Nanobody design against an HMA domain-containing protein from Gemmatimonadota

Target sequence: MAEPKECGCHVRPLEPKAVPPDRATVTACLAVWGMGCPNCATRVRNALVGLQGVAATYVSLAPPIASVRYDPASVTESDLIAAVAGAAAGTSHEYWARILL

Starting nanobody sequence: EVQLVESGGGLVQPGGSLRLSCAASGRTSSIRLMGWFRQAPGKGRELVASIETDDGETYYPDSVEGRFTISRDNAKRMVYLQMNSLRAEDTAVYYCAALEILEDGEPYIYWGQGTQVTVSS

The site lies mostly on the target's β-strands, which present C29, Y58, I65, S67 and the C-terminal residues R98, L100 and L101, with P63 on a nearby loop. In the starting model, the nanobody's CDR1 (R32, L33), CDR2 (E52, Y59) and framework L47 gather around the target's C-terminal end. CDR3 covers the rest: L99 rests on target C29, the backbones of D104 and G105 hydrogen bond to target Y58 and S67, and E106, P107 and I109 lie across target Y58, S67, I65 and P63. Framework W111 also meets target P63.

All structures here are computed, and the effect of each change is inferred from how a prediction model scores the interface, not from measurement. Numbering is sequential along each chain and follows no antibody scheme. Every substitution is in the nanobody and is compared with the parent sequence, meaning the best design up to that step.

Step 1. Y59M, in CDR2, sends computed binding up by a large margin. The tyrosine lies against target R98 and L100, whereas the methionine keeps R98 and reaches target W33. Nanobody L47 shifts from target L100 to A31, and nanobody I101 picks up target L101. A slim, flexible side chain may settle between the indole of W33 and the aliphatic stem of R98 more easily than a rigid ring can. M59 enters the parent sequence.

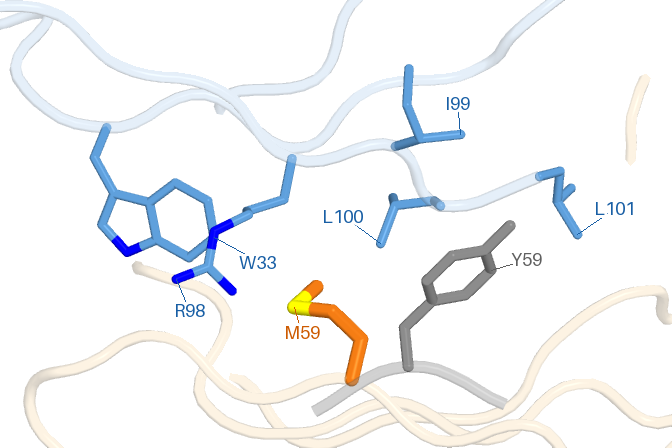
Y59M near target W33, R98, I99, L100 and L101, with the old side chain in gray, the new one in orange and target residues in blue. Each close-up shows one of several predicted models, with close polar atoms joined by dashes; only those that persist from model to model count as bonds in the text.

Step 2. L99F, in CDR3, ranks far lower. In the parent sequence the leucine sits against target L101, but with phenylalanine the model finds no reliable placement for the nanobody. The larger ring may be hard to accommodate among its present neighbors, although there are no dependable contacts to confirm this. L99 stays.

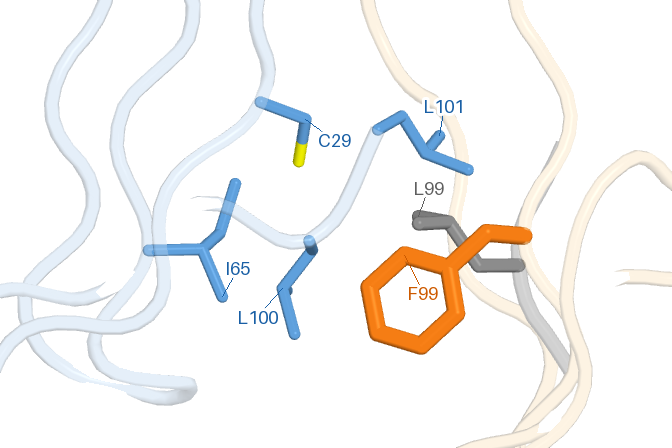
L99F with target C29, I65, L100 and L101.

Step 3. For L99P the predicted effect is strongly negative. Again the binding mode becomes uncertain, so nothing can be identified as replacing the leucine's contact with target L101. Proline has a shorter reach, lacks an amide hydrogen and restricts the backbone, any of which could disturb the base of CDR3. The substitution is dropped.

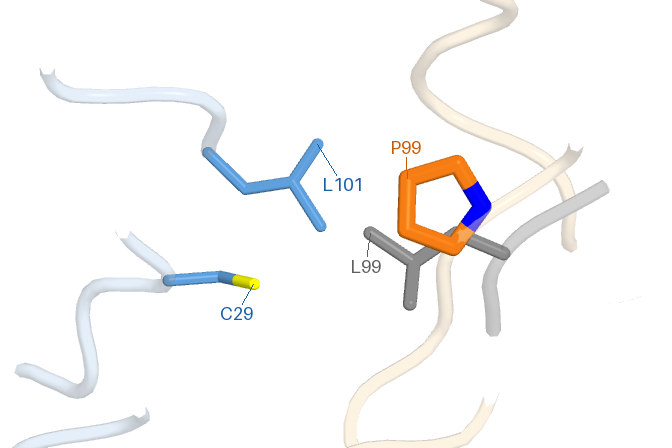
L99P with target C29 and L101.

Step 4. M59L is inferior by the score. Where methionine rests firmly on target W33 and R98, leucine only grazes them, along with target I99 and L100. The two side chains are similar in size and both hydrophobic, so shape is the likely difference: the branched leucine seems unable to follow the path of the longer, unbranched chain. M59 is retained.

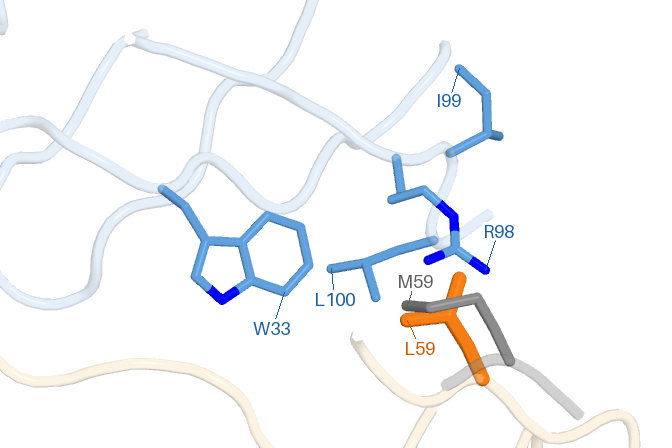
M59L beside target W33, R98, I99 and L100.

Step 5. With R32F, in CDR1, computed binding falls sharply. The arginine leans on target L101, and the phenylalanine variant has no trustworthy docked arrangement. A ring might seem a natural partner for leucine, but arginine offers a flexible aliphatic stem together with a charged tip. L101 is also the last residue of the target chain, so a positive charge may be useful near its carboxylate, though no salt bridge is seen. R32 remains.

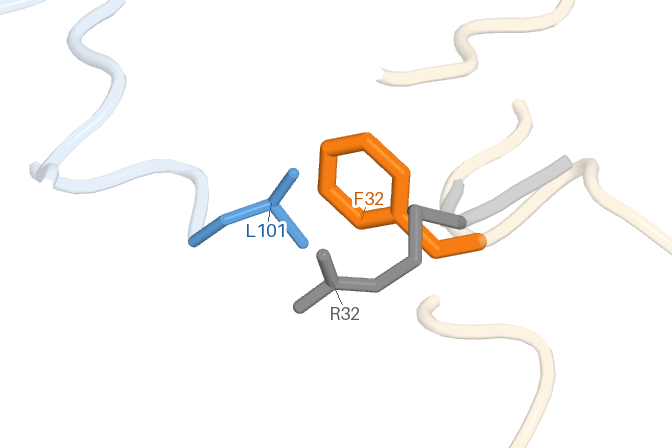
R32F near target L101, with the variant superimposed on the earlier design's pose.

Step 6. S50T, in CDR2, ranks much lower. The serine only brushes target L100, while threonine's added methyl group makes real contact with it. More contact therefore does not mean a better design here. One possible reading is that L100 needs the room that serine leaves, and that even a small addition crowds it. The parent sequence keeps S50.

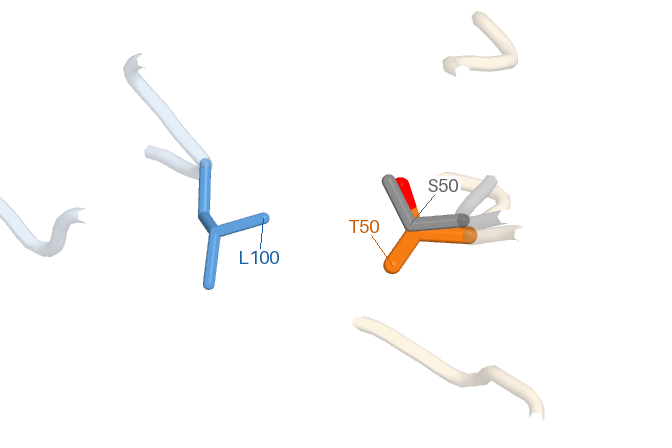
S50T next to target L100.

Step 7. The predicted effect of E57R, also in CDR2, is positive. Neither the glutamate nor the arginine holds a steady contact with the target, so contacts do not explain the gain. Reversing the charge could improve longer-range electrostatics near the target's C-terminus, but that is conjecture. R57 is carried forward.

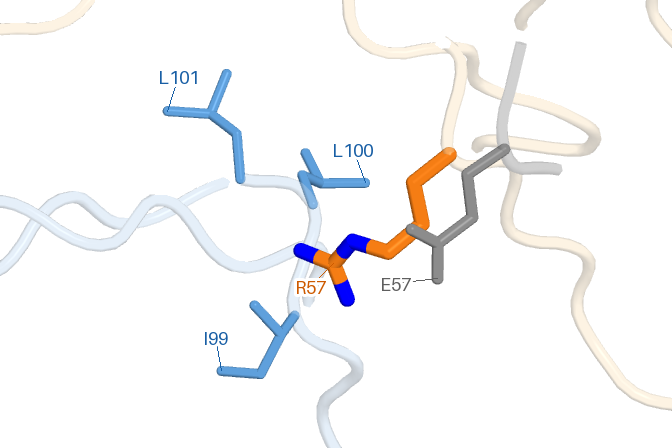
E57R with target I99, L100 and L101.

Step 8. S50G brings computed binding down. Glycine gives up the serine's light touch on target L100, and the surroundings rearrange. Nanobody R57 now hydrogen bonds to the backbone of target I99 and L100, M59 trades target R98 for L100, and framework F37 leaves target I65. The new hydrogen bonds evidently do not compensate. Taken with threonine, this suggests a narrow size preference at position 50, and serine stays.

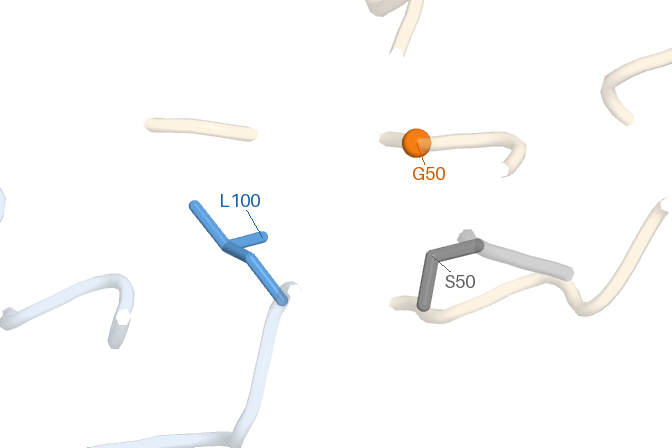
S50G next to target L100.

Step 9. R32I is far inferior by the score. As with phenylalanine, replacing the arginine that lies on target L101 leaves the model unsure where the nanobody belongs. With an aromatic and an aliphatic replacement giving the same result, hydrophobicity alone appears insufficient, and arginine's length or charge probably matters. The parent sequence is unchanged.

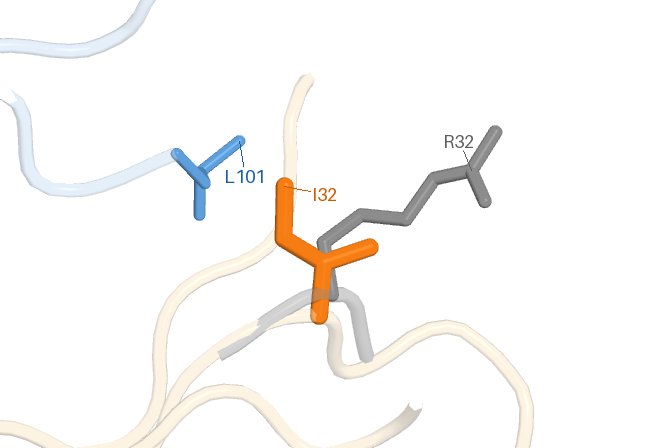
R32I near target L101.

Step 10. S50W has a large negative predicted effect. The indole presses on target L100, which the serine hardly reaches. Nanobody D104 gains a backbone hydrogen bond to target Y58 and I109 gains contact with target P63, but F37 loses target I65 and framework E46 loses a hydrogen bond to target W33. Changes this widespread suggest that the bulky ring shifts the nanobody on the target. It is not kept.

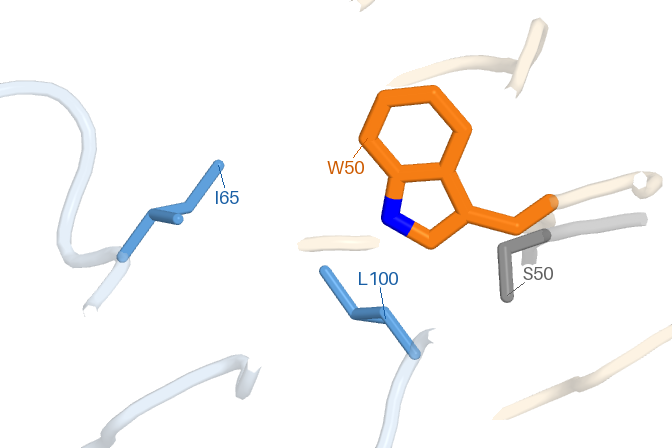
S50W with target I65 and L100.

Step 11. E52N, in CDR2, ranks higher. The glutamate lies against target L101, whereas the shorter asparagine only skims L100 and L101, and nanobody L99 loses its hold on target C29. The contacts thin out, so they do not account for the improvement. A plausible inference is that a negative charge is unwelcome beside the hydrophobic leucines and the terminal carboxylate, which would agree with step 7. N52 joins the parent sequence.

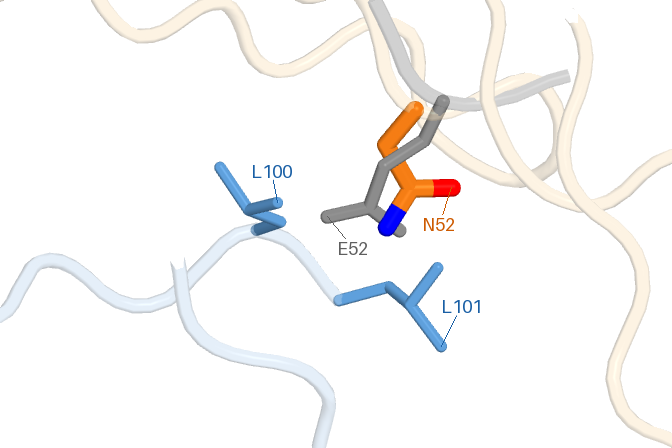
E52N beside target L100 and L101.

Step 12. D104T, in CDR3, leaves computed binding essentially level. Aspartate hydrogen bonds to target Y58 through both its backbone and its side chain, and threonine preserves only the backbone bond. The side-chain bond thus seems to be worth little, as is common for polar contacts that compete with water. With nothing gained, D104 stays.

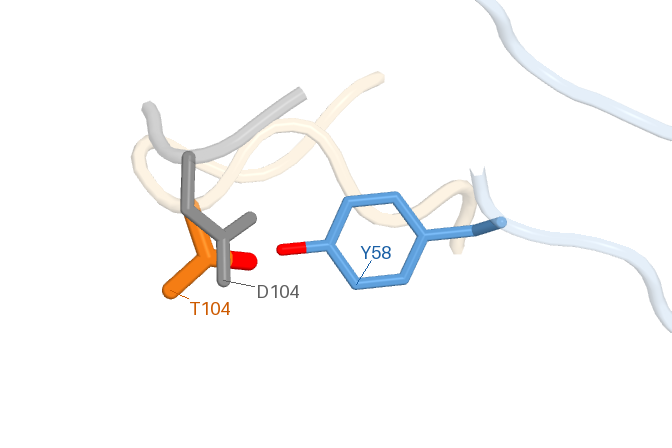
D104T with target Y58.

Step 13. G105I and I109L, made together in CDR3, rank about level with the parent sequence. I105 keeps the glycine's backbone hydrogen bond to target S67 and adds packing against target A56, T57, S67, V68 and R69. L109, however, gives up the isoleucine's contact with target I65 and only grazes P63. Nanobody D104 also loses its side-chain bond to target Y58 and gains a backbone bond to T27. A gain at one position may cancel a loss at the other, or both may be neutral. Neither is adopted.

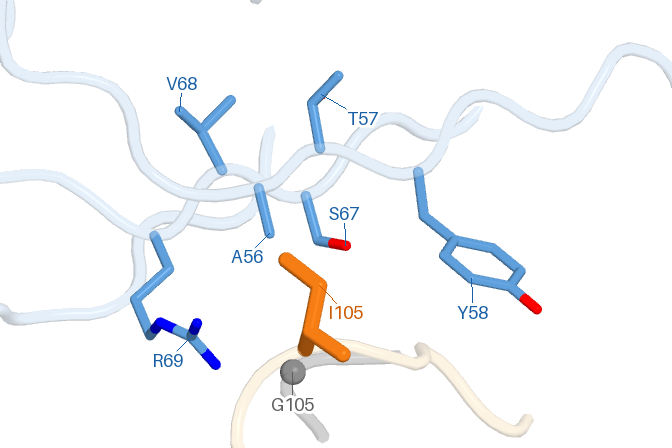
G105I among target A56, T57, Y58, S67, V68 and R69.

Step 14. The CDR3 pair L99F and I101F is superior by the score. L99 by now only skims target C29 and L101, while F99 sits firmly on C29 and I65. Nanobody I101 rests on target T27 alone, while F101 spreads over T27, C29, S67 and L101. Nanobody L33 moves from target L101 to C29, E103 gains a backbone hydrogen bond to target R69, D104 packs against target Y58, and Y60 loses a backbone bond to target R98. The rings appear to cover the small side chains of this strand surface more fully than the aliphatic residues do. L99F alone ranked far lower in step 2, so its fit probably depends on context, either F101 or the CDR2 changes made since. Credit belongs to the pair, and both are carried forward.

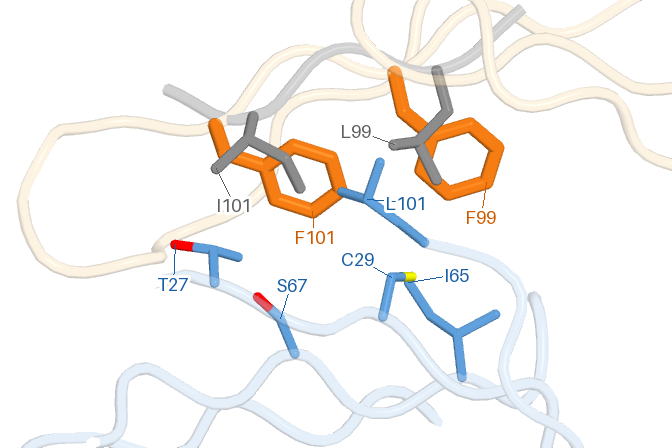
L99F and I101F against target T27, C29, I65, S67 and L101.

Step 15. Computed binding drops steeply with F99R. The phenylalanine covers target C29 and I65, and the arginine variant yields no convincing complex. Placing a charged group on this nonpolar patch would probably cost its hydration without offering a partner in return. F99 is retained.

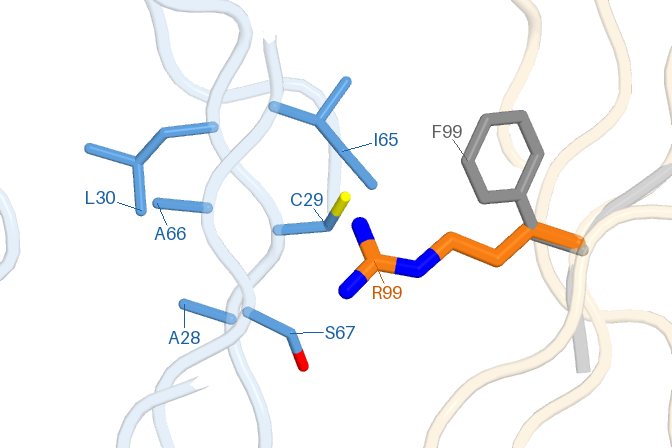
F99R, superimposed on the earlier design's pose, near target A28, C29, L30, I65, A66 and S67.

Step 16. D104T, now on the parent sequence with both phenylalanines, has a negligible predicted effect. Aspartate both hydrogen bonds to target Y58 and packs against it, while threonine keeps a hydrogen bond but not the packing. The same result in two backgrounds suggests that this position does not need a negative charge. The parent sequence keeps D104.

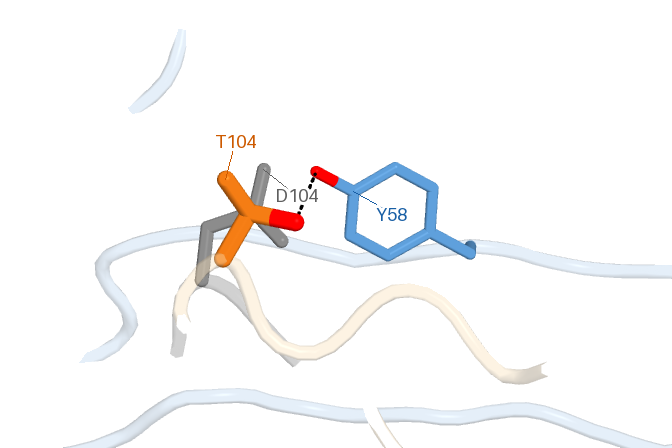
D104T beside target Y58.

Step 17. F101I combined with D104S ranks lower. I101 touches only target T27, giving up the ring's contacts with C29, S67 and L101. S104 loses the hydrogen bond to target Y58 and only brushes Y58 and R69. Nanobody L33 returns from target C29 to L101, E103 loses its backbone bond to target R69, P107 moves from target Y58 to I65, and D62 forms a salt bridge with target R98. Since position 104 tolerates threonine, loss of the ring is the likelier cause, but this step does not separate the two substitutions. Both are discarded.

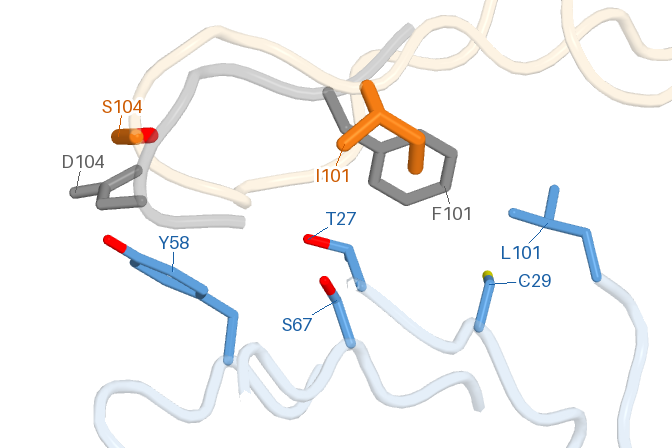
F101I and D104S with target T27, C29, Y58, S67 and L101.

Step 18. D104G makes no real difference to computed binding. Glycine loses the aspartate's hydrogen bond and packing with target Y58, passing only lightly by A56, Y58 and R69. Nanobody P107 gains target I65, and E103 loses its backbone bond to target R69. The side chain at 104 appears dispensable, which adds to the suspicion that F101I caused the decline in step 17. D104 is left in place.

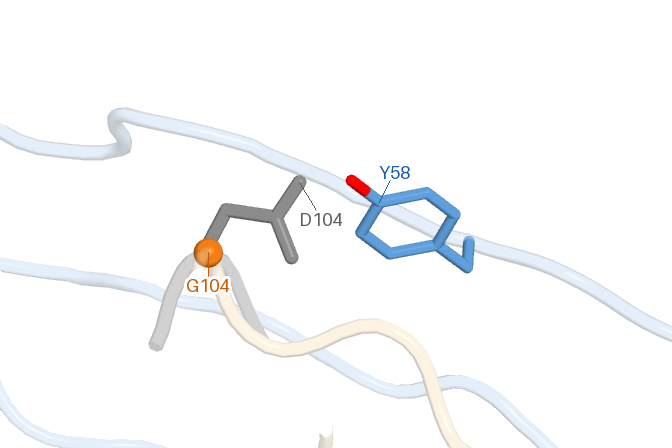
D104G near target Y58.

Step 19. By the score, S50L is much inferior. Leucine makes firm contact with target L100 where serine makes little, and nanobody N52 gains a hydrogen bond to that residue's backbone. Meanwhile nanobody L47 loses target L100, F99 slides from target C29 to P63, and F101 loses target T27. As with threonine and tryptophan, added bulk meets L100 and the design ranks far lower, here apparently by displacing better contacts. S50 stays.

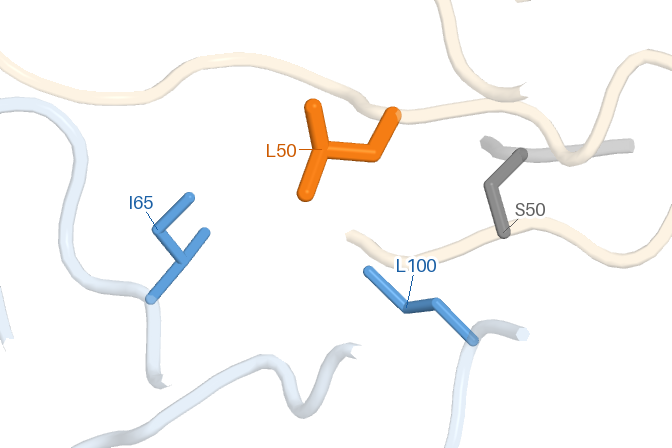
S50L with target I65 and L100.

The best design overall is the one from step 14, carrying E52N, E57R, Y59M, L99F and I101F. It ranks far higher than the starting nanobody, and its interface is predicted with confidence.

Final nanobody sequence: EVQLVESGGGLVQPGGSLRLSCAASGRTSSIRLMGWFRQAPGKGRELVASINTDDGRTMYPDSVEGRFTISRDNAKRMVYLQMNSLRAEDTAVYYCAAFEFLEDGEPYIYWGQGTQVTVSS

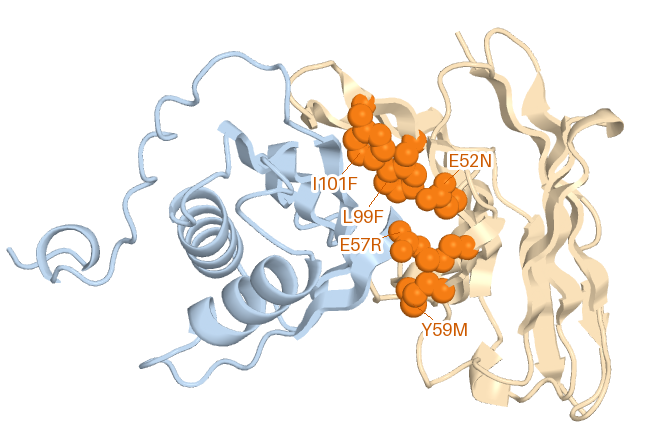
The whole final complex, with the target in pale blue, the nanobody in pale orange and the side chains that differ from the start as orange spheres.

The predictions favor a binder that covers the target's strand surface at T27, C29, I65 and S67 with nonpolar side chains, best supplied here by phenylalanines at nanobody positions 99 and 101 together. The rest of CDR3 contributes backbone hydrogen bonds from E103 and G105 to target R69 and S67, and lays E106 and P107 on target Y58, while I109 and framework F37 and W111 meet target P63. The side chain at 104 is permissive, with aspartate, threonine and glycine ranking alike.

Around the target's C-terminal end, the predictions favor arginine at nanobody position 32 against target L101, and a flexible methionine at 59 against target R98 and L100, with nanobody L33 and L47 also on L100. Position 50 does best with serine, and positions 52 and 57 do better with asparagine and arginine than with glutamate. They argue against hydrophobic replacements for R32, tyrosine or leucine at 59, proline or arginine at 99, and either glycine or added bulk at 50, where closer contact with target L100 consistently comes with weaker predicted binding.